# Side-chain preferences at a minibinder interface with precorrin-2 dehydrogenase

The surface covered by the binder lay near the C-terminus of precorrin-2 dehydrogenase from Bacillota, where several helices presented a hydrophobic patch bordered by polar and charged residues. A 72-residue minibinder rested its second and third helices against this patch. All structures described here were predicted, and every judgement of binding was computed from them rather than measured.

Target sequence: MSALYPVLVKLEGELCLVIGGGRVAERKVKSLLEAGARVRVISPRLTADLQALADAGVIEYRRGRYRPGDVEGAFLVISATNDPAANRMVAADCRERRLLLNAVDDPENCTFFVPACVRRGDLTIAVSTGGQSPLLARRLREKLEREYGPLYGDYLALIGRIRHNIIRSVSDPVRKEQLLEALCAPEILDALENGDYDRVKELVGSVDYGGGS

Starting binder: MSEERLEELRRRLEEAEAEAERTVDFEAFLEAAVDFVLELSKDPENLDAAIRELYEKLALLARFEEKRARRR

Backbone model:
């Protein structure tokens, strides 16, 4: 089993090609659109939802079967068709052009995988077993979803908004640096991890955030 | 300006905090804390206070989570 290198990929504005128009393709298209990708679908037929997306101009659609060279310009490719000839052509084209390929139910041809994820705003926790146990990966994801509830996204957004307000509104570089460092307060974070909540209050009250007014 | 808004948000946070103390159901507390700290952080004169409130509310949330785990 080959080692896998975990990455987070920016897809905003990148062309992502999906071969197939069934329910599996539909799930992949919706996920790519959530990531901001420009999505093109090649298939003889579409689900009703995919057809509606094509009619609204949300996705690009070419009716028909896959043809050699259709991958041109794509950043990544998802093959979600059960046509063996199409699958072979897609795999060959992606290998030749060194494109990222996820071929559904064909892991030997995949050059990337999408792991089970917990998403809470900008917090992403990904679980991969390298394909050895999809059940374990699902159970771990469900456990993490319980431990890191939806409100953790609100925490990250809050930290990000305070950071933004510091950068926007504080002109003195010394005070700006002091406030930004206070958001990364390792002693306070250590006390939180140790359950020493009285220590957190003490540290917050005693830390000099750049002097008074 | 925003002083009435801040006082309203502070009051809501205090109520939600008291409710979380009784029930250890802290989702309302967290939402109220986010609203209050965000509003407080909009004025640069309040940034020190906003960072203090952020960490104090994180500590309370962690305490509530610990209490809820013990009650199970």
């Amino acid at each position: 089993m080959s080692a896998l290198y975990p990455v987070l990929v920016k897809l905003e504005g990148e062309l992502c090609l999906v071969i197939g128009g069934g329910r599996v393709a539909e799930r992949k298209v919706k996920s790519l659109l959530e990531a901001g990708a420009r999505v093109r679908v090649i298939s003889p037929r579409l689900t009703a939802d995919l057809q509606a997306l094509a009619d609204a101009g949300v996705i690009e659609y070419r009716r028909g079967r896959y043809r050699p060279g259709d991958v041109e310009g794509a950043f990544l490719v998802i093959s979600a068709t059960n046509d063996p000839a199409a699958n072979r052509m897609v795999a060959a084209d992606c290998r030749e052009r060194r494109l990222l390929l996820n071929a559904v139910d064909d892991p030997e041809n995949c050059t990337f995988f999408v792991p089970a994820c917990v998403r809470r705003g900008d917090l992403t926790i990904a679980v991969s077993t390298g394909g050895q146990s999809p059940l374990l990966a699902r159970r771990l994801r469900e456990k993490l979803e319980r431990e890191y509830g939806p409100l953790y996204g609100d925490y990250l957004a809050l930290i990000g908004r305070i950071r933004h307000n510091i950068i926007r509104s504080v002109s003195d570089p010394v005070r700006k640096e002091q406030l930004l460092e206070a958001l990364c307060a390792p002693e306070i974070l250590d006390a939180l991890e140790n359950g020493d909540y009285d220590r957190v209050k003490e540290l917050v009250g005693s830390v000099d955030y750049g002097g008074g007014s | 300006m925003s002083e009435e808004r801040l006082e309203e948000l502070r009051r809501r946070l205090e109520e939600a905090e008291a409710e979380a103390e009784r029930t250890v159901d802290f989702e309302a507390f967290l939402e109220a804390a986010v609203d209050f700290v965000l509003e407080l952080s909009k004025d640069p004169e309040n940034l020190d206070a906003a960072i203090r409130e952020l960490y104090e509310k994180l500590a309370l949330l962690a305490r509530f989570e610990e209490k809820r785990a013990r009650r199970r």

Each step edited the best design so far, called the baseline. Residues numbered up to 72 refer to the binder, and all higher numbers to the target.

## Helix 3 and its ends

In step 1, the Glu27→Trp + Ala59→Val + Leu61→Tyr variant looked like a worse binder than the baseline in the prediction and was set aside. On helix 3, Ala59 had rested against the target's Tyr197 and Val200, and Leu61 against Tyr155, while Glu27 on helix 2 had no stable partner. All three side chains grew, so crowding was possible, but the variant could not be placed reliably and no single edit could be blamed.

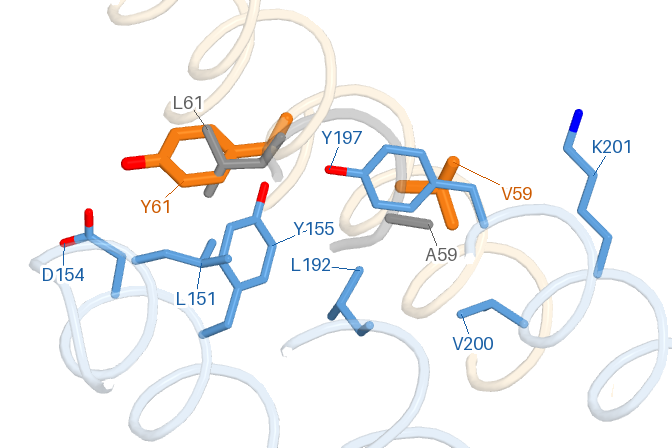
Ala59→Val and Leu61→Tyr near the target's Tyr155, Tyr197 and Val200, with old side chains in gray, new ones in orange and target residues in blue. Each close-up shows one of several predicted models, with close polar atoms joined by dashes; the text goes by what most predictions agree on, which may be fewer bonds.

Step 2, Pro44→Gln, gave a variant predicted to bind about as tightly as the baseline. Proline, at the start of helix 3, had leaned on the target's Ser169, whereas glutamine only grazed Ser169 and Val170. The longer polar side chain apparently found nothing useful at this edge, and proline stayed.

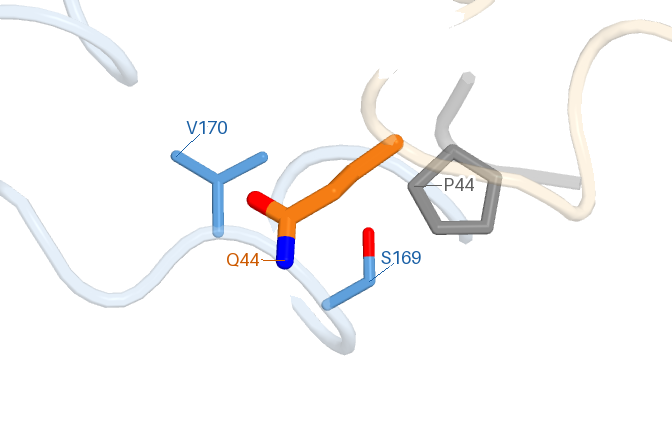
Pro44→Gln beside the target's Ser169 and Val170.

With Glu65→Arg in step 3, predicted affinity was far higher, and the variant became the baseline. Glutamate, toward the other end of helix 3, had made no lasting contact. Arginine lay against the target's Pro150 and formed a salt bridge with Asp154, so reversing the charge probably suited this acidic spot. Elsewhere, the binder's Ser41 gained contact with Ile162, Leu58 reached Leu151, and Tyr55 hydrogen-bonded to the backbone of Ala182, while Ala59 lost Val200.

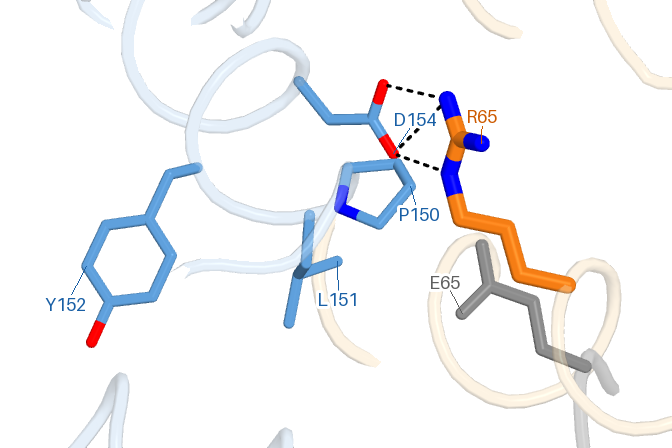
Glu65→Arg with the target's Pro150, Leu151, Tyr152 and Asp154.

## The target helix bearing Asp154 and Arg161

For Val34→Leu + Lys42→His + Arg65→Asn in step 4, modelled affinity fell, and the baseline stood. On helix 2, Leu34 kept valine's contact with the target's Leu158 but exchanged Ala157 for Asp154 and Tyr155. Position 42 only brushed Asn165 with either side chain. The short, neutral Asn65 lost both the salt bridge and the Pro150 contact, a plausible cause of the decline, although the binder also shifted on the target and the three effects could not be separated.

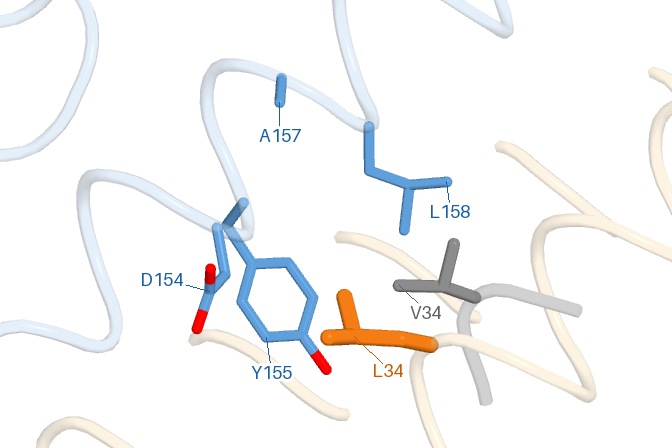
Val34→Leu among the target's Asp154, Tyr155, Ala157 and Leu158.

Following Leu38→Asp in step 5, predicted affinity increased, and the edit was carried forward. Leucine on helix 2 had simply rested against the target's Arg161. Aspartate preserved that contact and added a hydrogen bond to the arginine's backbone. An acidic group probably suited this positively charged neighbour better than a hydrocarbon did.

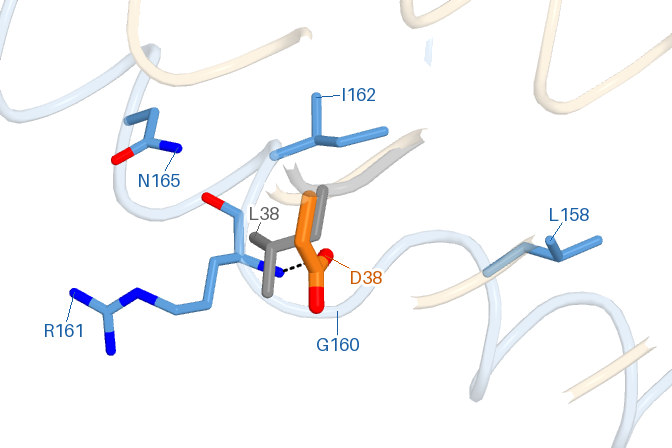
Leu38→Asp near the target's Arg161, Ile162 and Asn165.

In step 6, the Arg65→Lys variant was modelled as a worse binder than the baseline, so arginine remained. Lysine kept the salt bridge to the target's Asp154 but lost the packing against Pro150, and a new contact between the binder's Leu30 and Ala157 did not compensate. Charge alone therefore seemed not to account for arginine's contribution.

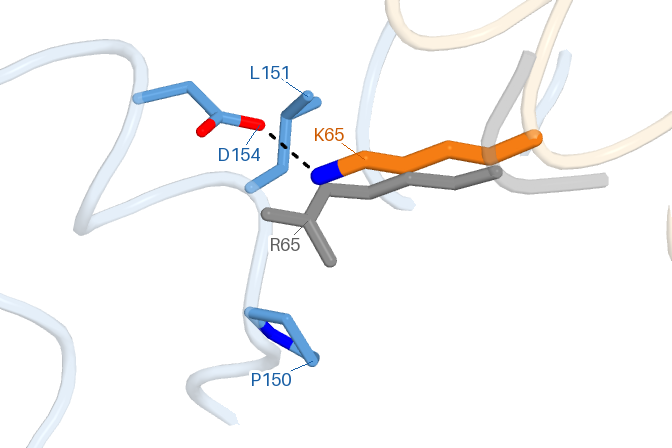
Arg65→Lys with the target's Pro150, Leu151 and Asp154.

## The hydrophobic centre and its rim

Taken alone, Arg52→Leu in step 7 was expected to leave binding about as tight as before, and it was not adopted. Arg52 on helix 3 had no consistent partner in the baseline, and leucine only skimmed the target's Val204 and Val207. It presumably buried too little surface to matter.

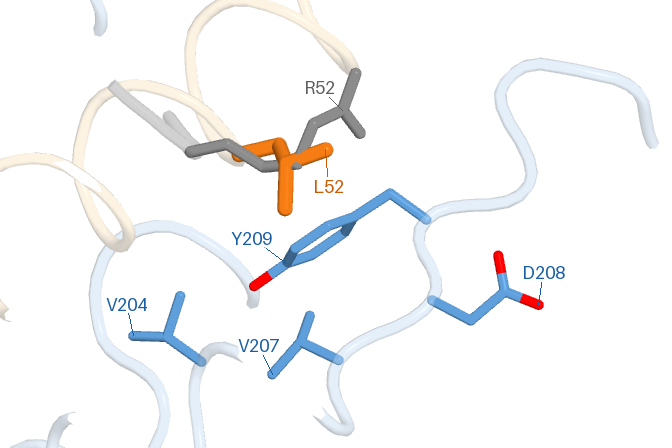
Arg52→Leu near the target's Val204, Val207 and Tyr209.

With Leu54→Trp in step 8, computed affinity was lower, and leucine was retained. From the middle of helix 3, it had nestled among the target's Tyr155, Leu158, Ile159 and Ile162. Tryptophan added a hydrogen bond to the backbone of Tyr155 but lost Ile159. Although the binder's Val37 and Arg52 gained contacts, Leu58 parted from Leu151 and Leu158, and Val34 from Ala157, suggesting that the large ring disturbed the surrounding fit.

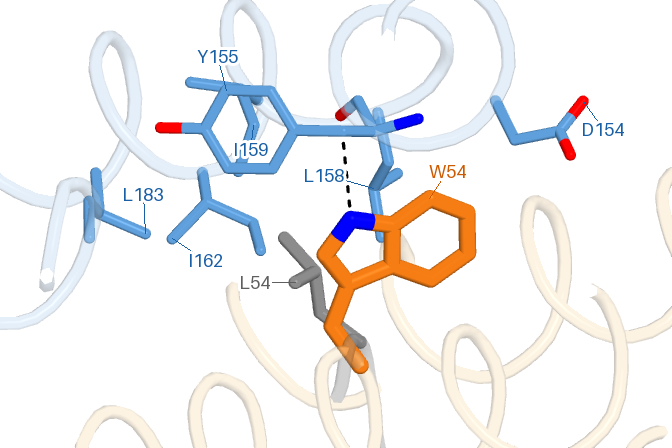
Leu54→Trp among the target's Tyr155, Leu158, Ile159 and Ile162.

For Arg52→Ala in step 9, predicted affinity stayed level, and the baseline was unchanged. Alanine made only glancing contact with the target's Tyr209, in place of an arginine with no firm contact to lose. Since arginine, leucine and alanine fared alike, this side chain appeared to contribute little.

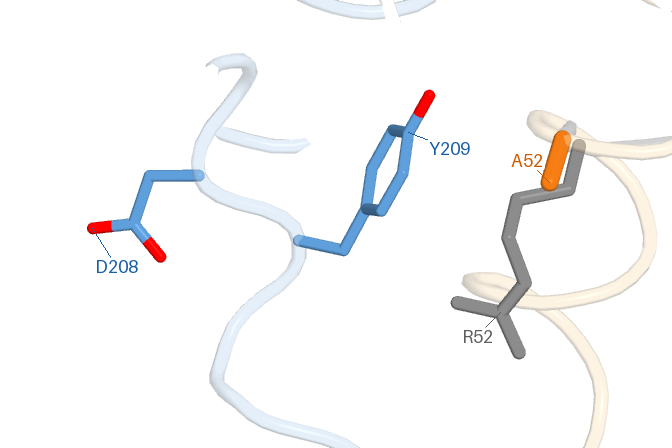
Arg52→Ala beside the target's Asp208 and Tyr209.

## Contacts flanking the centre

Following Val34→Ile + Leu47→His + Arg65→Trp in step 10, modelled affinity increased, and all three edits entered the baseline. Ile34 kept the target's Ala157 and Leu158 and also reached Arg161. His47, early in helix 3, lay against Ile166 and Leu179 as leucine had. Trp65 replaced the salt bridge to Asp154 with a hydrogen bond and covered Leu151 as well as Pro150. The binder's Tyr55 also gained a hydrogen bond to the backbone of Cys184. Broader packing may have helped, but the gain could be assigned only to the combination.

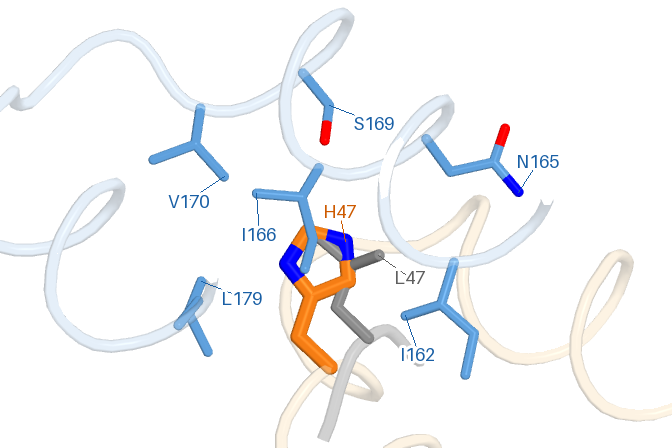
Leu47→His near the target's Ile166, Ser169 and Leu179.

In step 11, the Ile34→Gly + Asp48→Ser + Ala62→Ile variant looked like a far worse binder in the prediction and was dropped. Gly34 made a backbone hydrogen bond to the target's Arg161 but gave up all of isoleucine's packing, and glycine also tends to destabilise helices. On helix 3, Ser48 lost aspartate's salt bridge to Arg175 and scarcely reached its other partner, Tyr209. Ile62 kept Leu151 but exchanged Tyr197 for Leu192. Any of these changes could have contributed.

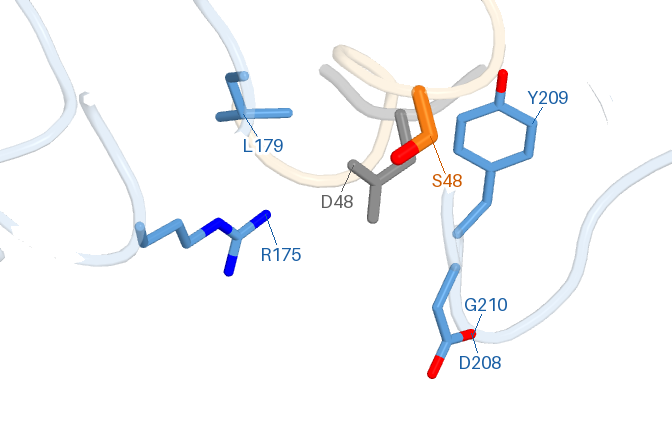
Asp48→Ser with the target's Arg175, Leu179 and Tyr209.

On its own, Leu61→Tyr in step 12 gave a variant predicted to bind far less tightly than the baseline, and leucine stayed. Leu61 had rested against the target's Asp154. Tyrosine contacted Leu151 and hydrogen-bonded to Asp154, while the binder's Trp65, one helical turn away, lost its own bond to that aspartate. The two rings may have competed for one site, although this exchange did not fully explain so large a drop.

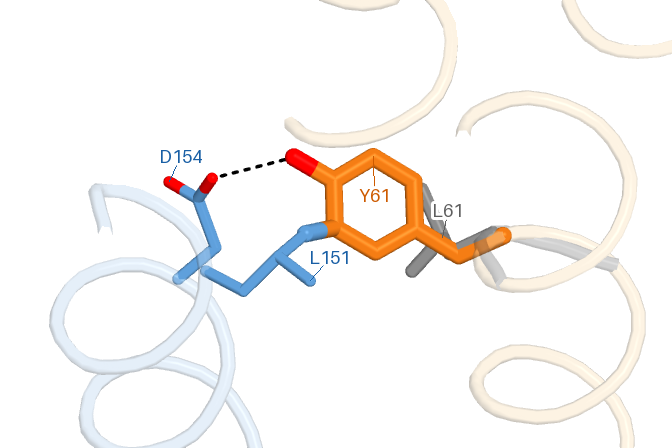
Leu61→Tyr beside the target's Leu151 and Asp154, with the old binder laid onto the new pose.

With Ser41→Ala + His47→Leu + Ala62→Lys in step 13, expected affinity was lower, and none of the edits was kept. Ala41 on helix 2 still touched the target's Ile162 and Asn165 but lacked serine's hydrogen bond to Asn165, and the binder's Asp38 lost its bonds to the same residue. Leu47 kept histidine's partners. Lys62 retained Leu151 and Tyr197 and added a bond to the backbone of Glu193, while Tyr55 lost its bond to Cys184. Loss of the network around Asn165 was a reasonable explanation, though no variant isolated it.

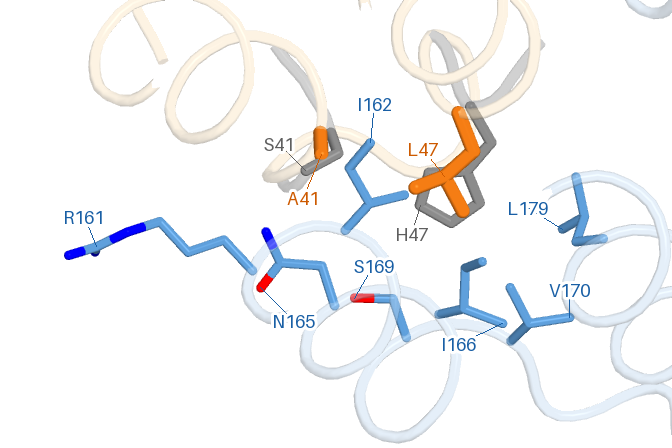
His47→Leu and Ser41→Ala among the target's Ile162, Asn165, Ile166 and Leu179.

For His47→Gln in step 14, computed affinity held level, and histidine remained. Glutamine stayed against the target's Ile166, lost Leu179 and formed a hydrogen bond with Ser169. The polar contact may have offset the lost packing.

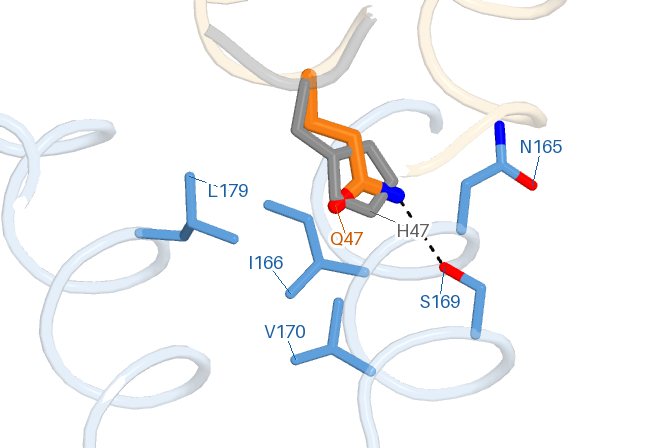
His47→Gln with the target's Ile166, Ser169 and Leu179.

Following Trp65→Met in step 15, predicted affinity decreased, and tryptophan was kept. Methionine still covered the target's Pro150 and Leu151 but could not donate a hydrogen bond to Asp154, and the binder's Tyr55 again lost its bond to Cys184. Lysine had earlier supplied the polar contact without the packing, so the two results together suggested that position 65 worked best with both.

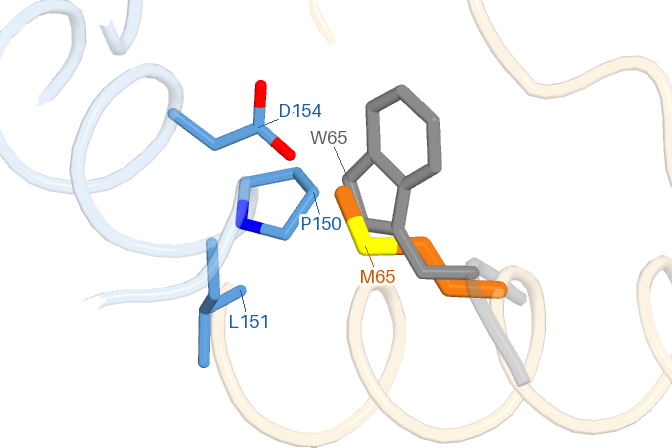
Trp65→Met beside the target's Pro150, Leu151 and Asp154.

## The interface as a whole

The best design came from step 10. It differed from the start by Val34→Ile + Leu38→Asp + Leu47→His + Glu65→Trp, had a confidently modelled interface, and was predicted to bind far better than the starting binder.

Final binder: MSEERLEELRRRLEEAEAEAERTVDFEAFLEAAIDFVDELSKDPENHDAAIRELYEKLALLARFWEKRARRR

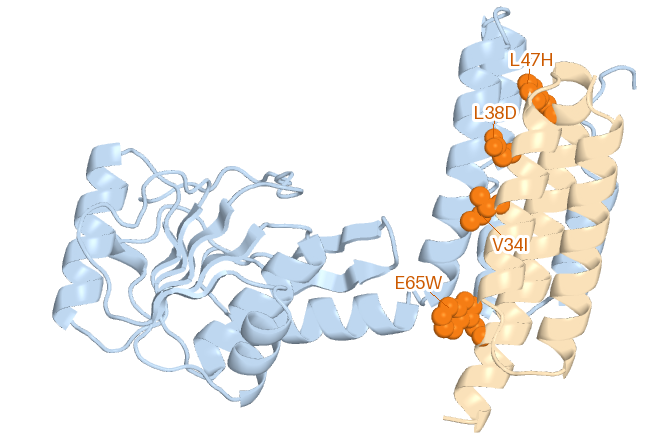
The whole final complex, with the target in pale blue, the binder in pale orange and side chains that differ from the start as orange spheres.

The predictions favored a hydrophobic centre in which the binder's Ile51, Leu54 and Leu58 covered target residues including Leu158, Ile162, Leu179 and Leu183, while Tyr55 hydrogen-bonded to the backbone from Ala182 to Ala185. Of these positions only 54 was varied, and leucine outperformed tryptophan. Around the centre, the clearest preferences were for aspartate at 38, beside the target's Arg161, and for a large hydrogen-bond donor at 65, tryptophan or arginine, able to cover Pro150 while engaging Asp154.

Combined edits gave weaker support to a β-branched hydrophobic residue at 34, serine at 41 facing the target's Asn165, aspartate at 48 facing Arg175, and alanine at 62. Positions 44, 47 and 52 tolerated the single edits tried. The predictions argued against bulky aromatic rings at 54 and 61, even where these added a hydrogen bond, and against a side chain at 65 that offered only charge or only packing.